This design is an antibody Fv, a paired VH and VL, posed against a conserved domain of a telomere length regulation protein from Mesangiospermae, the main group of flowering plants. Every structure and every verdict on binding here is a computer prediction; nothing was measured at the bench.

The target sequence is: MKCIAMHPEASAVAPALLDMIRSRAVSHHPEAYVRRSVLFAASCILIALHPSYVASSLIEGNQDVSTGLEWIRTWALHVAETDPDTECTSMAMTCLRLHSEMALQTSRALESADHSKA

The starting design, heavy chain then light chain, is: VH: QVQLVESGGGVVQPGRSLRLSCASSGFTFSSVGMHWVRQPPGKGLEWVAFISYDGSNKYYSDSVKGRFTISRDNSKNTVYLQMNSLRAEDTALYYCARNGEGGGRRNRIGYWGQGTLVTVSS VL: EIVLTQSPSSLSASVQDRVTITCRASQVVQIFLAWFQQKPGKAPKLLIYAADILQSGVPSRFRGSGSGTDFTLTISSLQPEDFATYYCQQYYSYVWTFGGGTKVDIK

Predicted complex (target, then binder):
């Protein structure tokens, strides 16, 4: 299972990728290797997304990306709490760490945009 | 509806042993992890031990490692704490506690019993 | 072991005051931080888990925030039933630890 190639342009397709991840996650597949592949994909988009893109989306009043990211956080937390597969829970922990780093960097980007607006 | 009832506490001399039990009901016992947490009189909370839903993983605080053993019997919905080589500093109210739903180890403590008192004194 | 340091250790407040309690971890715990309330003679009660998620049945005046090492519990408008001791607890490591507690007394 390899990360989808995350190019500098990954941010432009982020809403579609987040929707795809959510769609596959809600199936709650009985096979652990399938659930692990969805967790891996979620981590890949969190690595590839640029925090300034997320911040720009919010400044423009578009909340699609931030809503998708919050859904991933909630889902990964549920996996860490409930999934019996230890690799799934380990991958969920990685996903949550990446989400926290994204949220921090997005907050910094929003601050920078606010000051330049001033 | 969730009930956790601890028993087995009492007064014992240092160096002796006690076994605590925690009988549970109102949930699927075999699907959640369980903790023992203690509180010395007038003091704060101290985590003691954890056992995973299936008993395959056990963790202990450094203060009890090597002296205490956590175990569970899923057929009886009961978790146990075997306490050996007891010391005065083990005096506390011992709580049984369960995780939230799910078999993950990194889960919050969602429910607590009312505790059983262990007093270790000469 | 991950040490959790709560501040303040005690405080006095009036009904309707805004109360803020902090918890600092000696190592990163991500979001795996819970808050408990304990009244005298009673077992602890879960208020907040995953840093900011309100447990079912807990009033919305309780709010958790933070990630990493620095966490805050806020009570937006203190009520008479909120006078208790509050503990933070990390569940990031498999050696769970509690903070030293913060006692909230009536002024």
């Amino acid at each position: 299972m390899k990360c989808i190639a995350m190019h500098p342009e990954a941010s432009a397709v982020a809403p579609a990728l987040l929707d795809m991840i959510r769609s596959r996650a809600v199936s709650h597949h009985p096979e652990a290797y399938v659930r692990r592949s969805v967790l891996f994909a979620a981590s890949c988009i969190l690595i590839a997304l640029h925090p300034s893109y997320v911040a720009s989306s919010l400044i423009e009043g578009n909340q699609d990306v931030s809503t998708g990211l919050e859904w991933i956080r909630t889902w990964a937390l549920h996996v860490a709490e409930t999934d019996p597969d230890t690799e799934c829970t380990s991958m969920a922990m990685t996903c949550l760490r990446l989400h926290s780093e994204m949220a921090l960097q997005t907050s910094r980007a929003l601050e920078s945009a606010d000051h330049s607006k001033a | 509806q969730v009930q956790l009832v601890e028993s087995g506490g009492g007064v014992v001399q240092p160096g002796r042993s006690l076994r605590l039990s925690c009988a549970s009901s109102g949930f699927t016992f075999s699907s959640v992890g369980m903790h023992w947490v203690r509180q010395p009189p007038g003091k704060g909370l101290e985590w003691v031990a954890f056992i995973s839903y299936d008993g395959s993983n056990k963790y202990y605080s450094d203060s009890v490692k090597g002296r205490f053993t956590i175990s569970r019997d899923n057929s009886k919905n009961t978790v146990y704490l075997q306490m050996n080589s007891l010391r005065a500093e083990d005096t506390a109210l011992y709580y049984c506690a369960r995780n939230g739903e799910g078999g993950g180890r990194r889960n919050r403590i969602g429910y607590w019993g009312q505790g059983t008192l262990v007093t270790v004194s000469s | 072991e991950i040490v959790l340091t709560q501040s303040p250790s005690s405080l006095s407040a009036s009904v309707q005051d805004r109360v803020t309690i902090t918890c600092r971890a000696s190592q990163v715990v991500q979001i795996f931080l819970a808050w408990f309330q304990q009244k005298p003679g009673k077992a602890p009660k879960l208020l907040i888990y995953a840093a900011d998620i309100l447990q079912s049945g807990v009033p919305s005046r309780f709010r958790g925030s933070g990630s990493g090492t620095d966490f805050t519990l806020t009570i937006s408008s203190l009520q008479p039933e909120d006078f208790a001791t509050y503990y933070c607890q990390q569940y990031y490591s498999y050696v769970w630890t509690f903070g030293g507690g913060t006692k909230v007394d009536i002024k």

Residues are counted straight along each chain, not by an antibody numbering scheme. Binder residues carry the prefix H: or L:, and target residues are called as such.

The starting design sits on a helical surface of the target. On the heavy chain, CDR-H3 gathers around target Glu81: H:Arg108 forms a salt bridge with it, H:Asn107 hydrogen-bonds to its backbone, and H:Gly104 pairs with it backbone to backbone. H:Arg106 lies against target Met93. The light chain covers the greasy part, with L:Phe32 on target Met93 and Leu96, L:Tyr92 on Met93 and L:Ala50 on Leu77, while L:Asp52 forms a salt bridge with target Arg73.

### Step 1: L:Tyr91 to His

What happens when a CDR-L3 tyrosine with no steady contact to the target becomes histidine? The substitution is predicted to be deleterious, and the working design stays as it was. L:Tyr91 has no lasting partner to lose, and the model does not place the histidine with confidence, so the contacts leave the result unexplained.

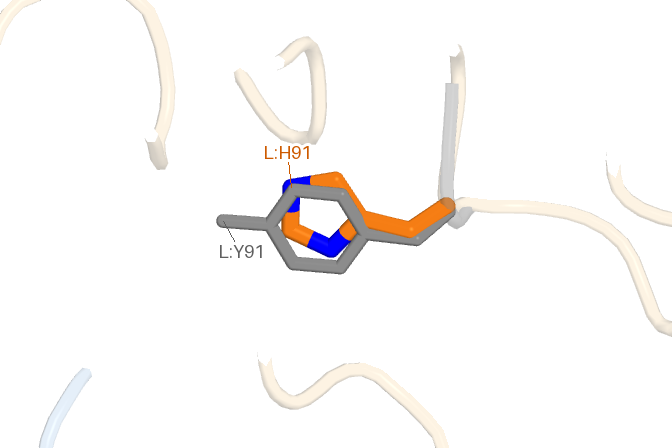
L:Tyr91 to His, laid onto the earlier design's pose, with the old side chain gray and the new one orange; target residues would be blue, but none is close enough to be drawn. Each close-up shows one of several predicted models, with close polar atoms joined by dashes; the discussion ignores those that don't recur across predictions.

### Step 2: H:Glu101 to Lys

Would reversing the charge at H:Glu101, in CDR-H3, suit a target surface that carries Glu81? The lysine variant is less likely to bind, by the model, and is not kept. H:Glu101 makes only marginal contact with target Glu81 and Thr82, and the lysine's position is uncertain. Opposite charges attract, so charge alone would have suggested the reverse; the contacts do not settle why.

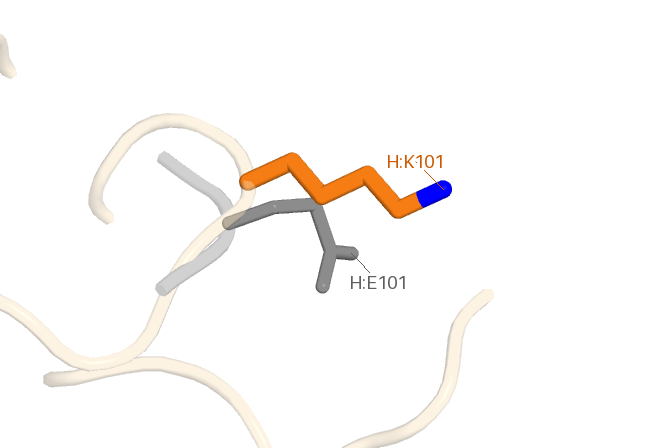
H:Glu101 to Lys, with no target residue close enough to be drawn.

### Step 3: H:Arg106 to Gly with L:Asp52 to Glu

Can CDR-H3 give up the arginine over target Met93 while the acid facing target Arg73 grows by one carbon? Together, these substitutions are predicted to be deleterious, so both are dropped. H:Arg106 covers Met93 and L:Asp52 holds a salt bridge with Arg73; neither replacement is placed confidently. Glycine has no side chain to cover Met93, which may contribute, but the pair cannot be separated.

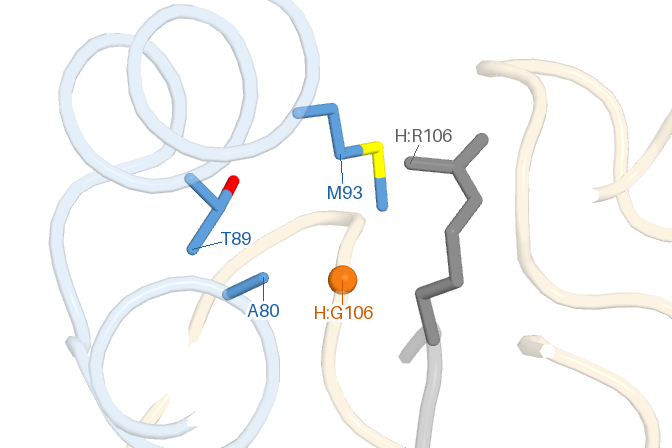
H:Arg106 to Gly, with target Ala80, Thr89 and Met93 drawn.

### Step 4: H:Gly102 to Thr with H:Arg106 to Ser

Does a small polar side chain at H:106 do better, with threonine added at H:102? The model again expects weaker binding, and the working design is unchanged. H:Gly102 only grazes target Glu81 and Thr82, whereas H:Arg106 rests on Met93. Serine is probably too short to replace that cover, though the threonine could share the blame, and neither new residue has a dependable position.

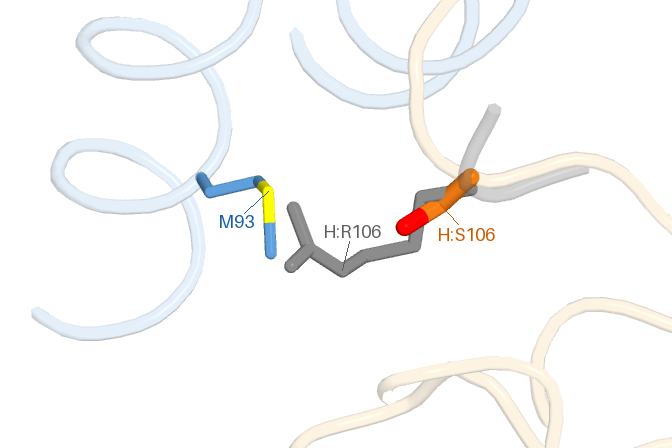
H:Arg106 to Ser, with target Met93 drawn.

### Step 5: H:Ser31 to Lys with H:Asn107 to Gly

What if CDR-H1 gains a lysine while CDR-H3 loses the asparagine that bonds to target Glu81? This pair is predicted to be beneficial, and both substitutions are carried forward. H:31 has no steady contact before or after. H:Gly107 keeps only a slight touch on Glu81, but the surroundings shift: the backbone bond of H:Gly104 moves from Glu81 to target Thr82, L:Tyr91 hydrogen-bonds to Glu81, and L:Phe32 reaches target Ala80. Glycine's flexibility may help the loop resettle, but the gain belongs to the pair.

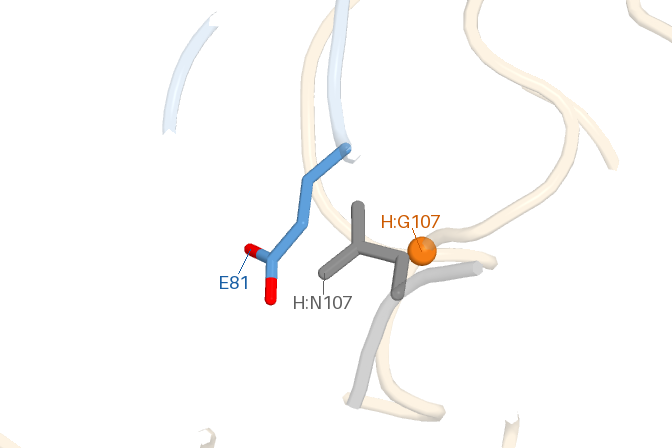
H:Asn107 to Gly, with target Glu81 drawn.

### Step 6: H:Gly104 to Asn

Can a side chain at H:104 add a bond of its own? It does, yet the substitution is predicted to be deleterious and is set aside. The asparagine side chain hydrogen-bonds to the backbone of target Pro84, but the backbone bonds that H:Gly103 and H:Gly104 made with Thr82 disappear, and H:Glu101 ends up near Glu81, a like charge. The new bond probably does not repay those losses.

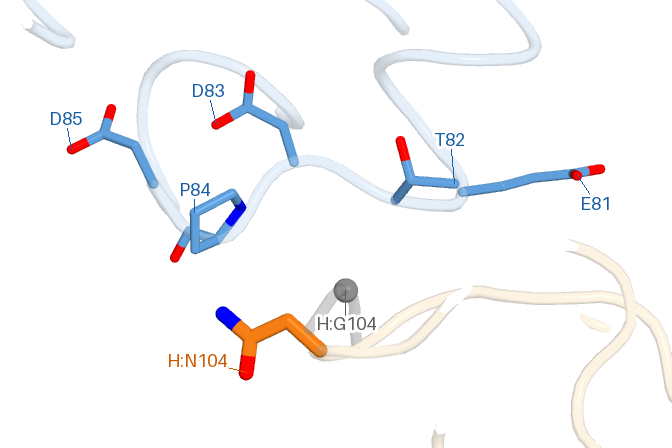
H:Gly104 to Asn, with target Glu81, Thr82, Asp83, Pro84 and Asp85 drawn.

### Step 7: L:Tyr92 to Phe

Does the tyrosine on target Met93 need its hydroxyl? Apparently not: the substitution is predicted to be neutral, and the working design keeps its tyrosine. Both side chains lie against Met93, which suggests that the shared aromatic ring does most of the work.

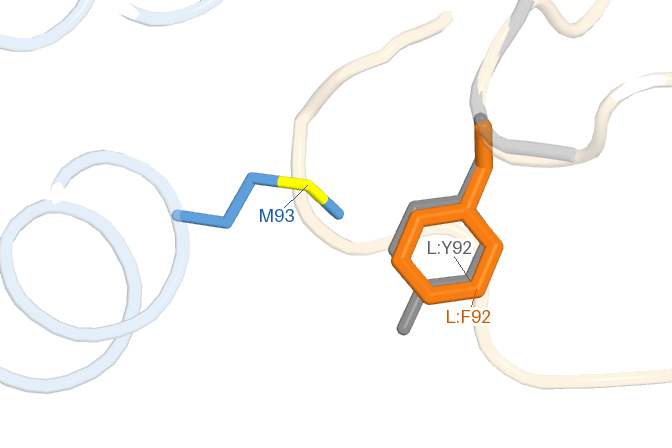
L:Tyr92 to Phe, with target Met93 drawn.

### Step 8: L:Tyr91 to His, again

The substitution from step 1 returns, now in a design where L:Tyr91 hydrogen-bonds to target Glu81. Does the new setting matter? This time it is predicted to be beneficial, and the histidine is kept. It touches Glu81 only lightly, and the backbone bonds from H:Gly103 and H:Gly104 to Thr82 are lost. In exchange, L:Tyr49 packs against target Leu77 and H:Glu101 against Thr82, although H:Glu101 also sits near the like charge of Glu81. The added packing may outweigh the lost bonds; what is clear is that the same substitution can change its verdict with its surroundings.

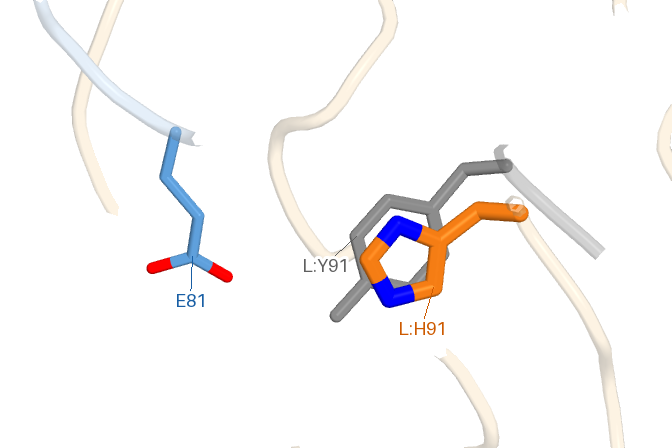
L:Tyr91 to His in the later design, with target Glu81 drawn.

### Step 9: L:Ile31 to Val with L:Tyr92 to Ile

Can the light chain's greasy contacts be trimmed and reshaped? By the model, this double variant is less likely to bind, and the working design stands. L:Ile31 lightly touches target Arg73, Leu77, Leu96 and Ser100; the smaller valine reaches only Ser100. L:Ile92 still covers Met93, but without an aromatic ring. Lost reach and lost aromaticity are both plausible causes, and this step cannot divide them.

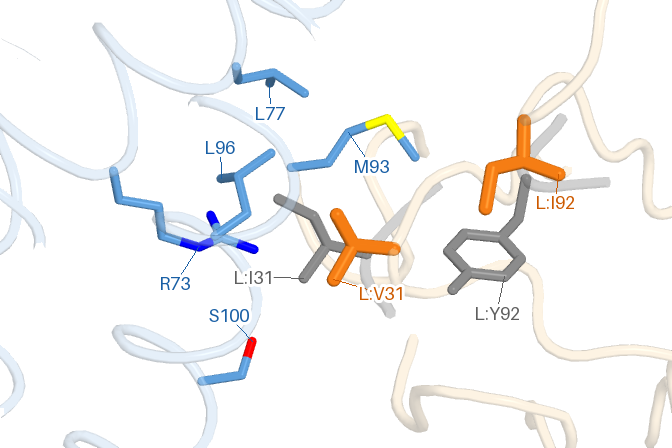
L:Ile31 to Val and L:Tyr92 to Ile, with target Arg73, Leu77, Met93, Leu96 and Ser100 drawn.

### Step 10: L:Ala50 to Gly

L:Ala50, in CDR-L2, rests on target Leu77. What if even its methyl group goes? The substitution is predicted to be beneficial and joins the working design. Glycine gives up that packing, but its backbone hydrogen-bonds to target Arg73. L:Ile31 now packs firmly on Arg73 and Leu77, and L:Phe32 also reaches Leu77. A smaller residue here may simply let the neighbors come closer.

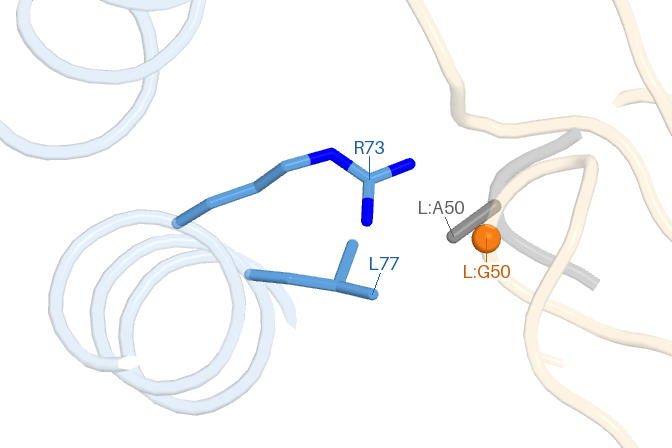
L:Ala50 to Gly, with target Arg73 and Leu77 drawn.

### Step 11: H:Gly104 to Arg with L:Gln30 to Asp

How do a long, charged side chain at H:104 and an acid at L:30 fare together? Very badly: the pair is predicted to be strongly deleterious, and neither is retained. H:Gly104 now only brushes target Glu81 and Thr82, while the side chain of L:Gln30 hydrogen-bonds to the backbone of target Met93. Neither replacement has a trustworthy position. Bulk at H:104 may be poorly tolerated, but the loss cannot be pinned on one substitution.

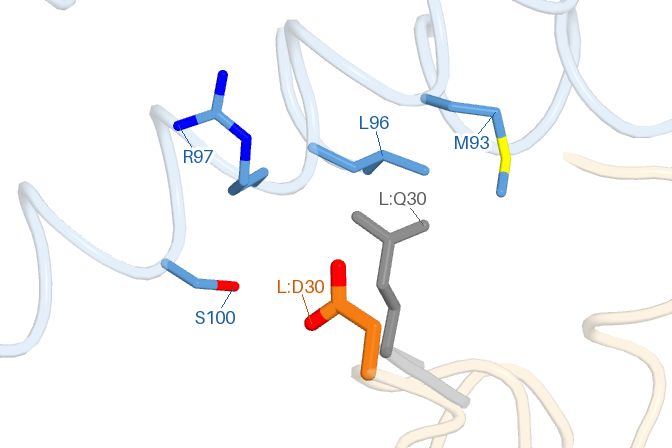
L:Gln30 to Asp, laid onto the earlier design's pose, with target Met93, Leu96, Arg97 and Ser100 drawn.

### Step 12: H:Glu101 to Ser with L:Phe32 to Leu

Can a shorter polar residue stand in for H:Glu101 while leucine replaces the phenylalanine at L:32? The model predicts a deleterious effect, and both originals stay. H:Glu101 hydrogen-bonds to target His78 and packs on Thr82, despite the nearby charge of Glu81; serine manages only faint contact with Glu81 and Thr82. L:Leu32 keeps Leu77 and Met93 but loses Ala80 and Leu96. Serine's shorter reach is one possible reason, still entangled with the leucine.

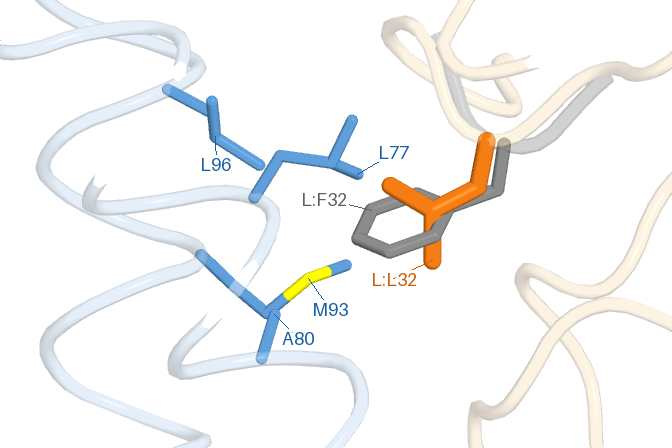
L:Phe32 to Leu, with target Leu77, Ala80, Met93 and Leu96 drawn.

### Step 13: H:Tyr53 to Glu with L:Phe32 to Leu

Does the same leucine fare differently beside a change in CDR-H2? Here the pair is predicted to be neutral, and the working design is not replaced. H:Tyr53 scarcely meets target Pro84, and glutamate has no steady contact. Leucine again loses Ala80 and Leu96, but the backbone of H:Arg108 gains a hydrogen bond to Glu81 and L:Gln30 packs on target Arg97. Those gains may offset the smaller side chain.

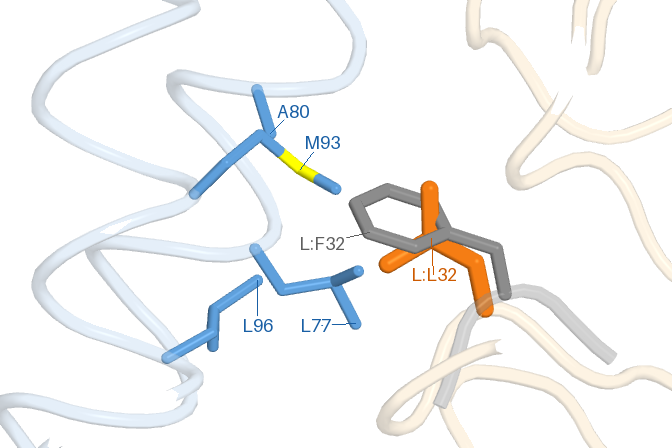
L:Phe32 to Leu beside the CDR-H2 change, with target Leu77, Ala80, Met93 and Leu96 drawn.

### Step 14: H:Gly100 to Ala with L:Trp96 to His

Can two residues away from the target matter? The pair is predicted to be beneficial, and both substitutions are adopted. Neither position has a steady target contact before or after, so the interface offers no explanation, and the credit stays shared.

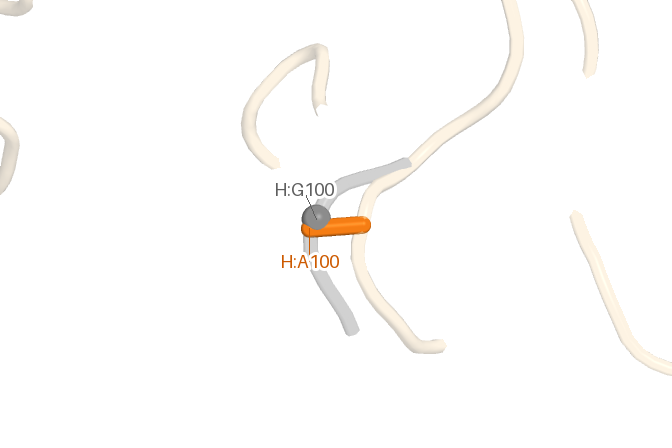
H:Gly100 to Ala, with no target residue close enough to be drawn.

### What this target wants

The design from step 14 is the overall best, and the model expects it to bind far better than the start, with moderate confidence in its interface.

The final sequence, heavy chain then light chain, is: VH: QVQLVESGGGVVQPGRSLRLSCASSGFTFSKVGMHWVRQPPGKGLEWVAFISYDGSNKYYSDSVKGRFTISRDNSKNTVYLQMNSLRAEDTALYYCARNAEGGGRRGRIGYWGQGTLVTVSS VL: EIVLTQSPSSLSASVQDRVTITCRASQVVQIFLAWFQQKPGKAPKLLIYGADILQSGVPSRFRGSGSGTDFTLTISSLQPEDFATYYCQQHYSYVHTFGGGTKVDIK

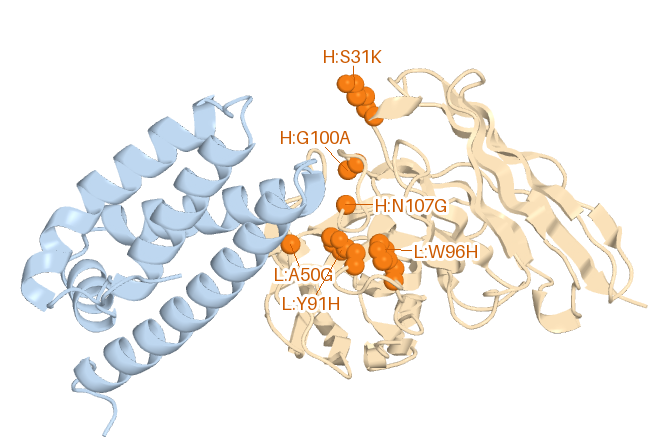
The whole final complex, with the target pale blue, the binder pale orange and the side chains that differ from the start shown as orange spheres.

The predictions favor a greasy light-chain surface over target Leu77, Ala80, Met93 and Leu96. L:Ile31 and L:Phe32 supply much of it; leucine at L:32 is tolerated in one pairing but not another. At L:92 an aromatic ring looks safest, with or without its hydroxyl. Glycine suits L:50, where it leaves its neighbors room.

Around that patch, polar partners matter. H:Arg108 meets target Glu81 and L:Asp52 meets target Arg73, so matched charges are worth keeping. L:Gln30 holds the backbone of Met93. H:Arg106 covers Met93, and both smaller replacements fared worse, though always in company. H:Glu101 is better left alone: lysine failed by itself and serine in a pair. L:His91 is favored only in the reshaped interface.

What to avoid, on these predictions, is a larger side chain at H:104, even one that finds a new bond, and judging a substitution by its own contacts alone.